An isoleucine in a short loop between two helices marks this site on the target, an actinomycete protein containing the N-terminal domain of transcription factor NusA. The binder was a 118-residue nanobody, numbered here sequentially along the chain rather than by an antibody scheme. All structures and outcomes below were computed, so treat them as plausible predictions that have not been verified by measurement.

Target sequence: MNIDLAALRALEREREIPFDTILAAIETALLTAYRHTEGAEAHARVEIDRKTGAALVYAQELDSDGTVVREWDDTPTTSAASPR

Starting nanobody: QVQLQESGGGLVQPGGSLRLSCAASGFTFSDSAMSWVRQAPGEGREWVSSISGSSSTIYYADSVKGRFTIARDNVKNTLYLLMDSLKSDDTAVYYCARFDLATLTISWGQGTQVTVSS

Folding the sequences together gives this model.
């Protein structure tokens, strides 16, 4: 999925909210949407490419110490990840 | 209704430290990115720091990097700003803020005054 960076820059100008603050809200929304998908893993991270707007959700398997031992692309392919 | 209440401000000398708190209610705190925003007298707002719902993504303004730390406790529904190495330029009212991406609105607290006296 792809975040429209130009739209976020426009929002930054219109609302005077820093781009990085908008990104934090988007990452929060993406993780929240991922957690509502069927089969979602309990641990995940979002990666957003700041140059292209490409966004991926990586599901994570942790060991008993909290160290990530495996992760894989579990990005929802449809409406839950749509730009808002 | 969204409620945000800041506390922990005060008068400190340059080089001092403070911890600000923001008690949140009226929304699912863990599903919201939160921010600290400050405003000095006669100045515009300056966004200081933001933190994602899980704390996995954190942003700081360049003016505070290395000196301020944002944190959250999703069990207590509380947002924190730990301020170290304070300078006179940090004097401002500090607001806890919630940016709601769905409605493009910002909810603000009443603010807490931080004064760094040279």
């Amino acid at each position: 999925m792809n975040i429209d960076l130009a739209a976020l820059r426009a929002l930054e100008r219109e609302r005077e909210i820093p781009f990085d603050t908008i990104l934090a809200a988007i990452e929060t929304a993406l993780l929240t949407a991922y957690r509502h998908t069927e089969g979602a893993e309990a641990h995940a991270r979002v990666e957003i490419d700041r140059k292209t707007g490409a966004a991926l959700v990586y599901a994570q398997e942790l060991d008993s110490d909290g160290t990530v031992v495996r992760e894989w692309d579990d990005t929802p392919t449809t409406s839950a990840a749509s730009p808002r | 209704q969204v409620q945000l209440q800041e506390s922990g401000g005060g008068l400190v000398q340059p080089g001092g430290s403070l911890r600000l708190s923001c008690a949140a209610s009226g929304f699912t705190f863990s599903d919201s990115a939160m921010s600290w925003v400050r405003q000095a007298p006669g100045e515009g707002r300056e966004w200081v720091s933001s933190i994602s719902g899980s704390s996995s993504t954190i942003y700081y303004a360049d003016s505070v990097k290395g000196r301020f730390t944002i944190a959250r406790d999703n069990v207590k529904n509380t947002l924190y700003l730990l301020m170290d190495s304070l300078k006179s330029d940090d004097t401002a009212v500090y607001y806890c803020a919630r940016f709601d991406l769905a409605t493009l609105t910002i909810s603000w607290g009443q603010g807490t005054q931080v004064t760094v006296s040279s």

In the starting model, that isoleucine, target I17, met the nanobody's W47, F99 and I106, while CDR1 and CDR2 lay along the following helix. This sequence served as the first lead, and each design was made from whichever one led at the time.

The first mutation was Y to M at position 59 in CDR2. The tyrosine lay against target D20, L23, A24 and R50 and hydrogen-bonded to that arginine. The variant was predicted to be a far weaker binder than the current lead. It had no reliable pose, but a flexible methionine probably could not replace the broad ring and its hydroxyl.

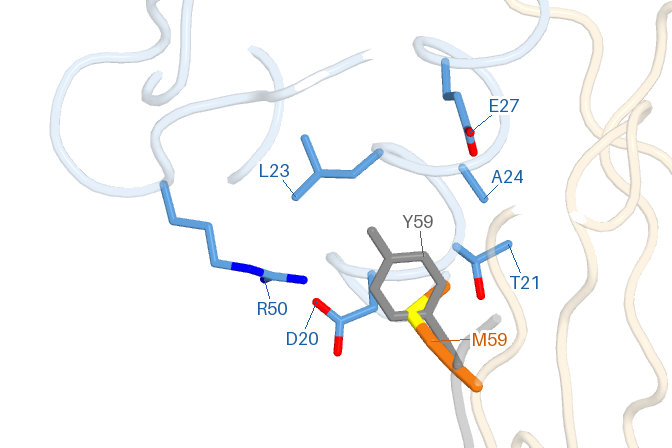
Y to M at position 59, with the old side chain gray, the new one orange, and target residues including D20, L23, A24 and R50 blue. In every panel, a dashed line is a polar contact in that particular model; the text counts only contacts that most of the models share.

Consider next F to N at position 99, where the CDR3 phenylalanine rested on target I17 and A25. This sharply worsened predicted binding and left the docking uncertain. A small amide is likely a poor cover for those nonpolar side chains.

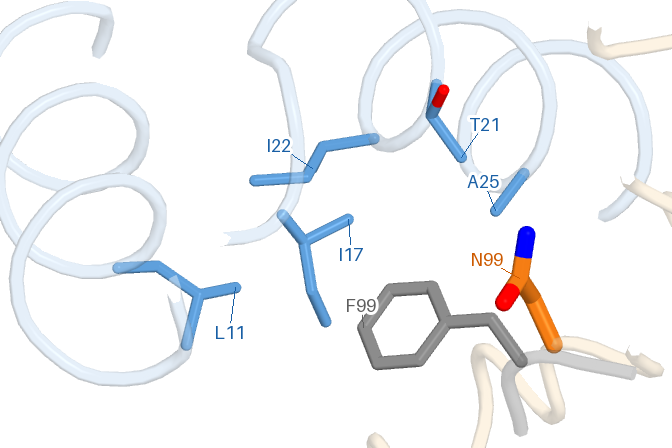
F to N at position 99, laid onto the earlier pose, with target I17, I22 and A25.

G to S at position 53 altered a CDR2 glycine whose backbone hydrogen-bonded to target T28. According to the prediction, the variant bound worse than the current lead. No dependable placement emerged, though a side chain here may crowd the helix or disfavor the backbone shape behind that bond.

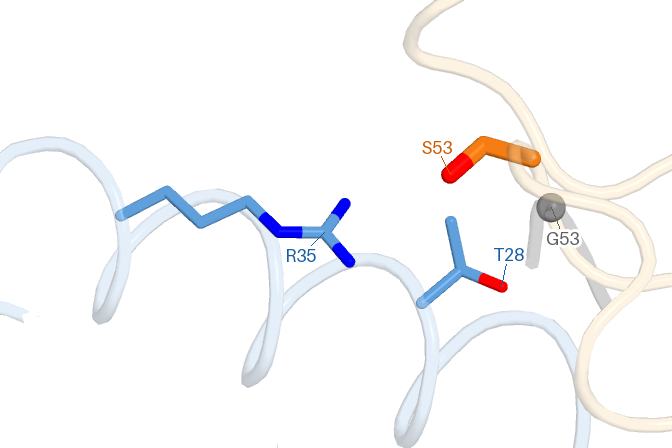
G to S at position 53, with target T28 and R35.

Another design paired S to H at position 35 with L to I at position 104. S35 in CDR1 only grazed target T21, while L104 in CDR3 contacted target L11 and made a backbone hydrogen bond to target R15. The pair came out as a predicted regression, with no trustworthy pose. Either histidine's bulk or isoleucine's branching next to the backbone could have been responsible.

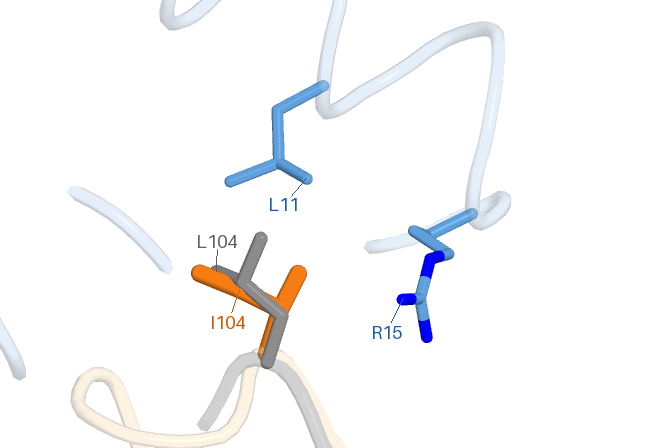
L to I at position 104, with target L11 and R15.

S to W at position 35 changed only that serine at the edge of target T21. The computed verdict was detrimental. The complex was poorly defined, but I suspect there was too little room for a large ring, which would also fit the histidine design.

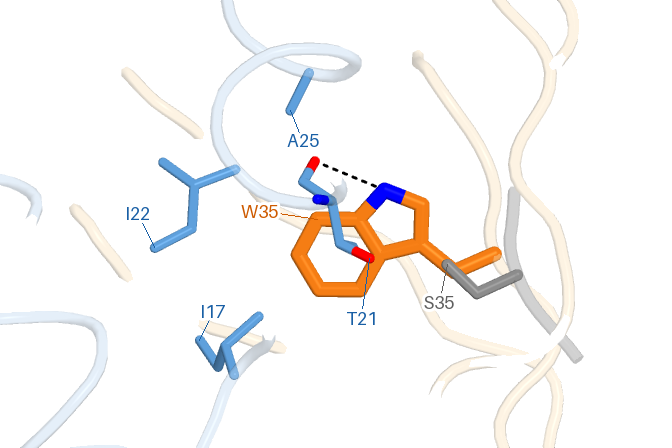
S to W at position 35, with target I17, T21, I22 and A25.

A to Q at position 33 came together with Y to R at position 59. A33 in CDR1 sat on target A24 and A25, and Y59 still spanned target D20, L23, A24 and R50. This variant was about level with the current lead in predicted binding and was not kept.

The pose shifted, however. Q33 retained the alanine's contacts and hydrogen-bonded to the backbone of target A25, while R59 formed a salt bridge with target E27. The nanobody's V37 and W108 took over from W47 on target P18, and the hydrogen bonds from S50 to target T21 and from G53 to target T28 disappeared. Gains and losses seem to have cancelled.

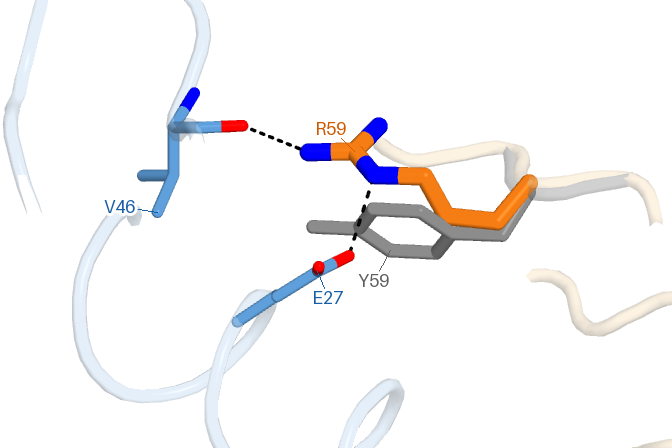
Y to R at position 59, with the old binder laid onto the new pose beside target E27 and V46.

Now take L to Q at position 101 with I to V at position 106, both in CDR3. L101 had covered target A25 and I26, and I106 had touched target I17. Together the mutations greatly worsened modelled binding. No convincing pose remained, perhaps because one put a polar group on a greasy patch while the other trimmed a nonpolar contact.

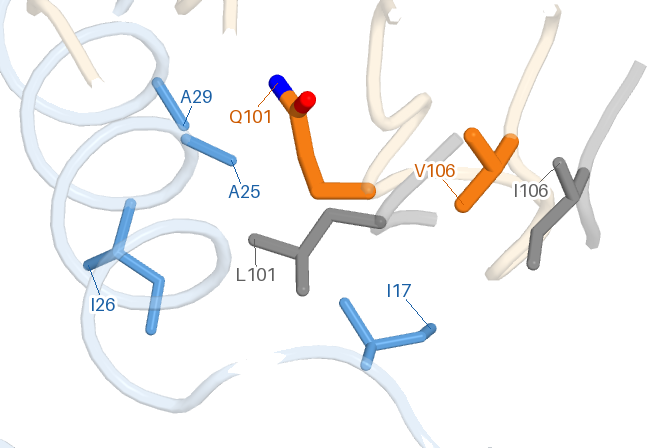
L to Q at position 101 and I to V at position 106, with target I17, A25 and I26.

S to R at position 32 replaced a CDR1 serine that just brushed target T28. The prediction had this variant binding far worse than the current lead. Its placement was uncertain, and so faint an original contact explains little, although a long, charged side chain may have been hard to accommodate.

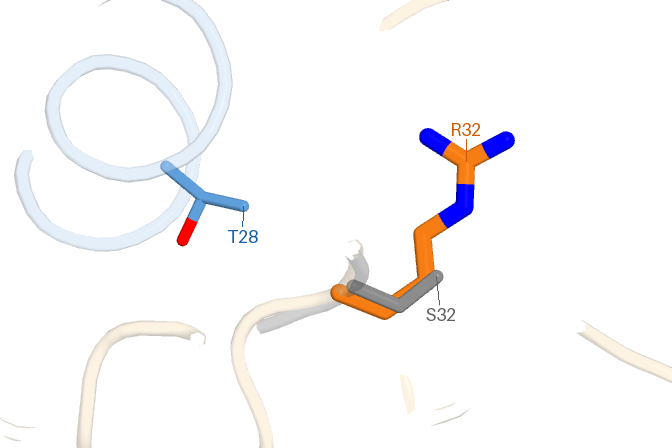
S to R at position 32, with target T28.

S to D at position 52 was combined with L to T at position 101. S52 in CDR2 lightly touched target A24 and T28, and L101 lay on target A25 and I26. The result was a large predicted step backward, without a reliable pose. Both mutations plausibly raised the cost of shedding water at the interface, but their shares cannot be separated.

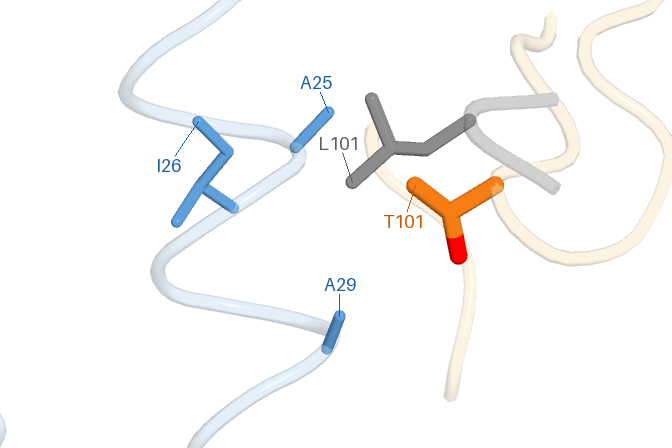
L to T at position 101, laid onto the earlier pose, with target A25, I26 and A29.

S to E at position 30 changed a CDR1 residue that had no consistent contact with the target. The computed verdict was beneficial, and this design became the current lead. E30 only skimmed target T28, which hardly explains the gain. Attraction to target R35, which it approached in later models, is a reasonable guess.

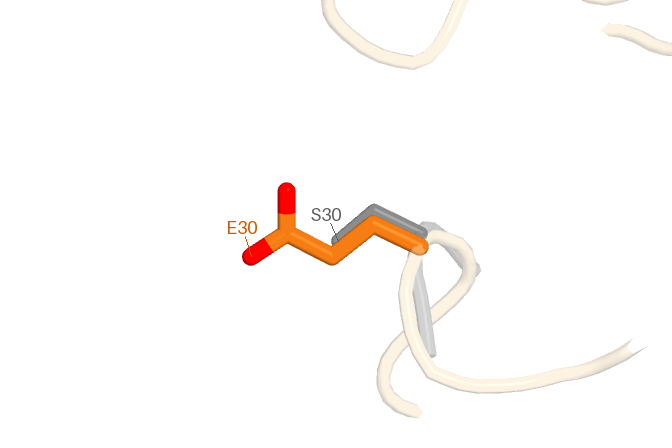
S to E at position 30, with no target residue close enough to draw.

E to D at position 30 then shortened that glutamate at the fringe of target T28. The variant was essentially no different in predicted binding, so E30 stayed. Aspartate made the same glancing contact, suggesting that charge mattered more than reach.

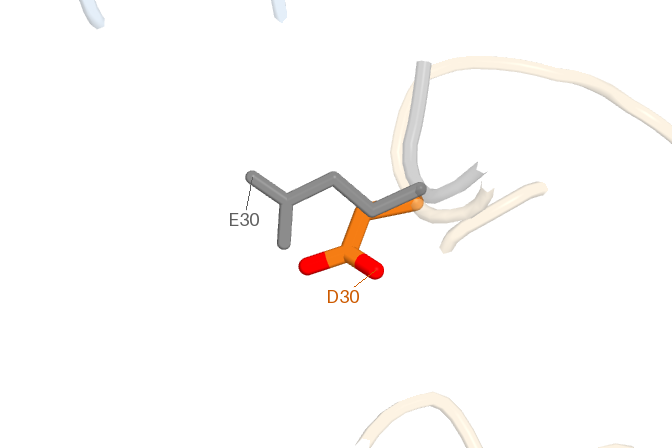
E to D at position 30, with no target residue near enough to show.

Consider L to P at position 104, the leucine that met target L11 and hydrogen-bonded through its backbone to target R15. It made expected binding much worse, and the docking became unclear. Proline lacks a backbone NH and restricts loop shape, so it could have disturbed both interactions.

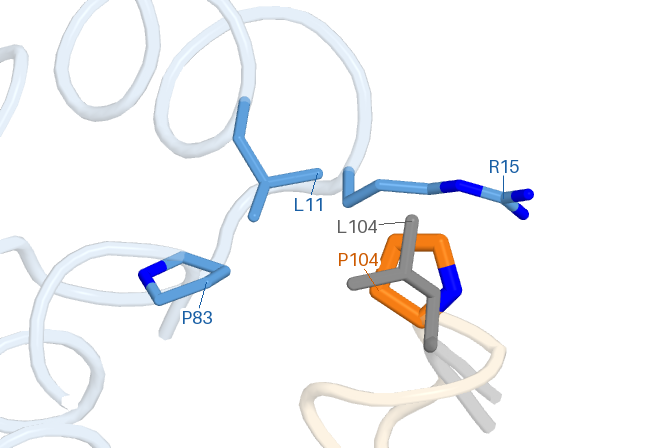
L to P at position 104, with target L11, R15 and P83.

L to D at position 101 revisited the leucine over target A25 and I26. By the prediction, the variant bound far worse than the current lead. There was no credible pose to inspect, but burying a carboxylate against nonpolar side chains is costly, consistent with the designs that carried glutamine or threonine here.

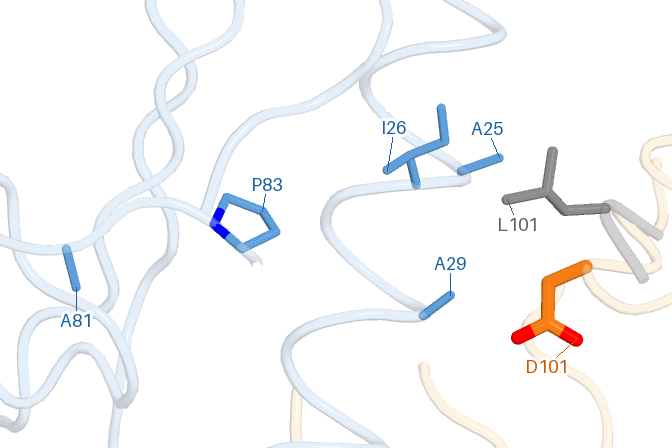
L to D at position 101, with target A25, I26 and A29.

Y to N at position 59 removed a ring that, in the current lead, rested on target P18 and D20. This registered as a predicted regression. N59 kept only the contact with target D20, while F99 picked up target I22. As with methionine, losing the ring's broad surface was the likely cost.

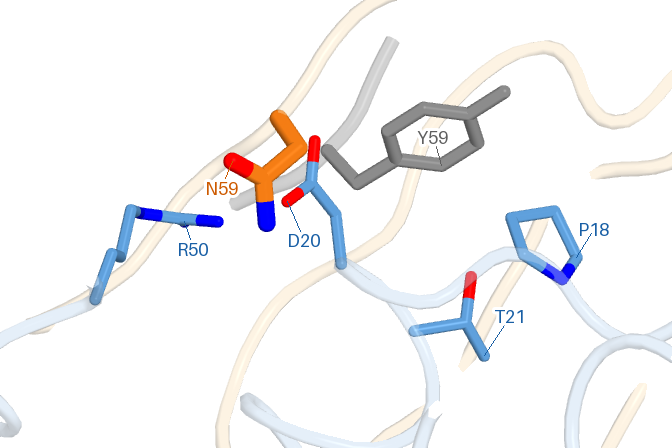
Y to N at position 59, with target P18, D20, T21 and R50.

S to L at position 50 replaced a CDR2 serine that sat against target T21 and hydrogen-bonded to it. The modelled verdict was strongly detrimental, with no settled binding geometry. Leucine's side chain cannot make that bond and was probably too large for the space.

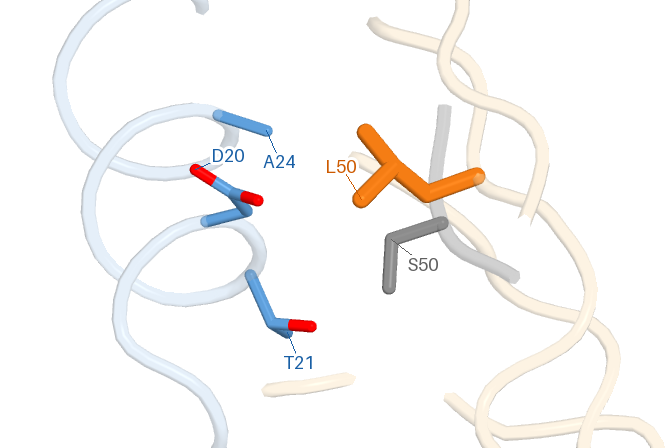
S to L at position 50, with target D20, T21 and A24.

S to I at position 56 replaced another CDR2 serine, this one hydrogen-bonded to target E27. The variant was predicted to be a stronger binder and became the current lead, carrying E30 along. I56 leaned on target R45, while I106 lost its contact with target I17. Packing against the arginine's long side chain was apparently worth more than the interactions given up.

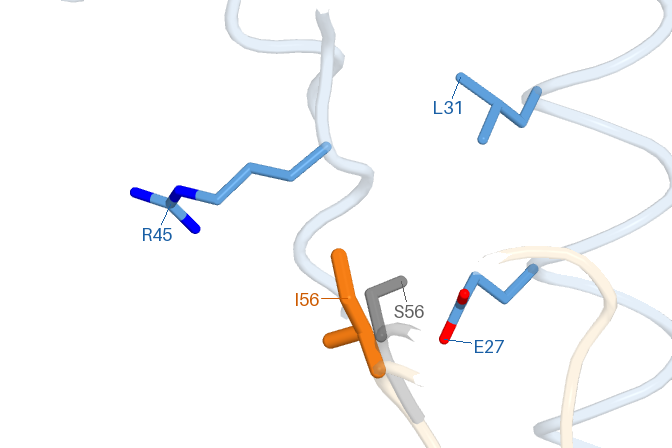
S to I at position 56, with target E27, L31 and R45.

Next, take E to S at position 30 with A to G at position 102. E30 lightly touched target T28 and R35, and A102 in CDR3 had no stable contact. The combination greatly weakened predicted binding. Neither new residue engaged the target steadily. Losing the negative charge probably hurt, and glycine may have loosened CDR3, though it was never tested alone.

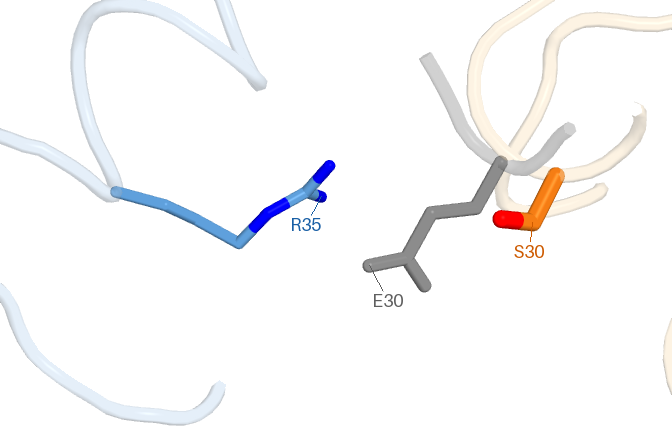
E to S at position 30, with target R35.

S to Y at position 32 was paired with L to V at position 101. The serine grazed target T28, and the leucine covered target A25 and I26. According to the prediction, this variant bound better, and both mutations joined the current lead. The new residues kept the same partners, while T57 lost a backbone hydrogen bond to target E27, so the contacts do not explain the gain. Neither mutation can take sole credit, though valine stayed nonpolar, unlike the other replacements at 101, and tyrosine avoided the charge that arginine had brought to 32.

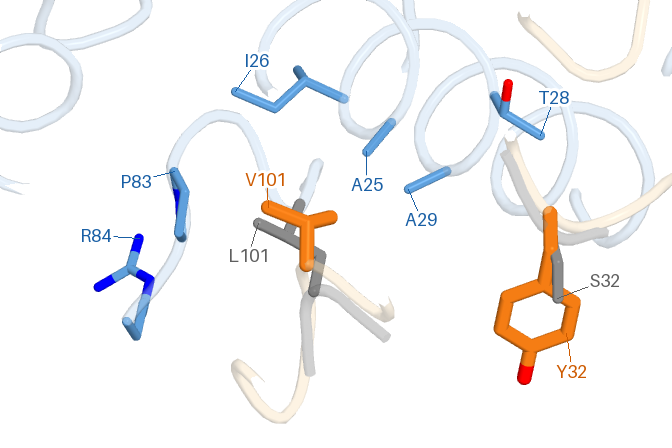
L to V at position 101 and S to Y at position 32, with target A25, I26, T28 and A29.

S to N at position 52 changed a serine that by now sat against target A24 and hydrogen-bonded to target E27. The outcome was a large predicted regression. N52 kept both interactions, but S54 lost its hydrogen bond to target E27 and F99 came off target A25. The larger side chain may have nudged the surrounding interface out of place.

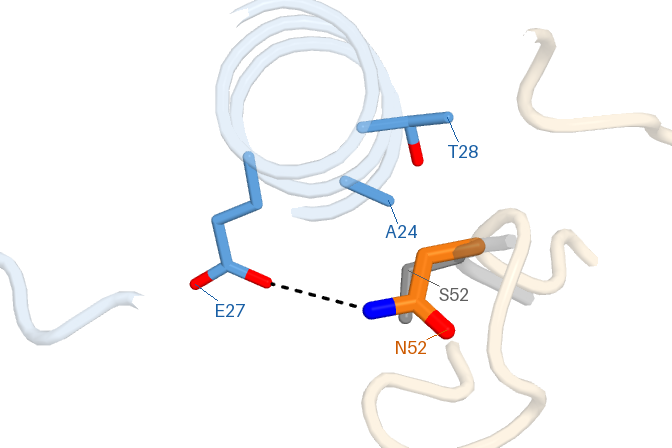
S to N at position 52, with target A24, E27 and T28.

The best design overall therefore carried E30, Y32, I56 and V101. Its predicted binding was far better than that of the start, and its interface was modelled with moderate confidence.

Final nanobody: QVQLQESGGGLVQPGGSLRLSCAASGFTFEDYAMSWVRQAPGEGREWVSSISGSSITIYYADSVKGRFTIARDNVKNTLYLLMDSLKSDDTAVYYCARFDVATLTISWGQGTQVTVSS

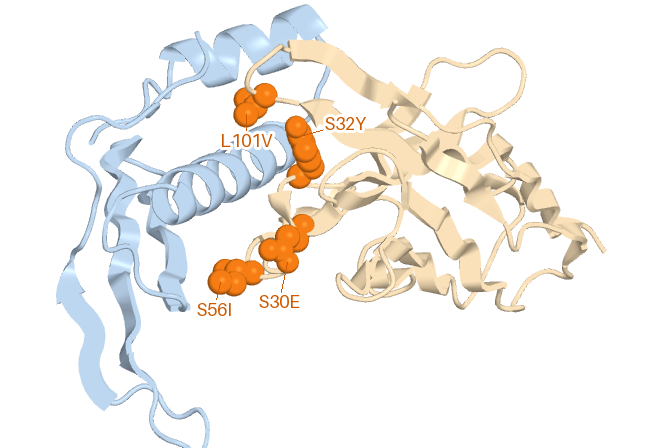
The whole final complex, with the target pale blue, the binder pale orange and the side chains that differ from the start as orange spheres.

For this target, the predictions favored a nonpolar CDR3 face: F99 over target I17, I22 and A25, valine or leucine at 101 on target A25 and I26, and L104 on target L11 with its backbone bonded to target R15. Framework W47, never varied, covered target I17, P18 and T21, and a tyrosine at 59 suited target P18 and D20.

Close to the helix, they favored small residues, with S50, S52 and G53 hydrogen-bonding to target T21, E27 and T28 respectively. At the edges, they preferred isoleucine to serine at 56, although its contact with target R45 did not persist, and an acid at 30, where E30 joined D31 in salt bridges to target R35 in the final model. The things to avoid, on these predictions, were polar side chains at 99 or 101, extra bulk at 35, 50, 52 or 53, arginine at 32, proline at 104, and removing the ring at 59 without compensating contacts.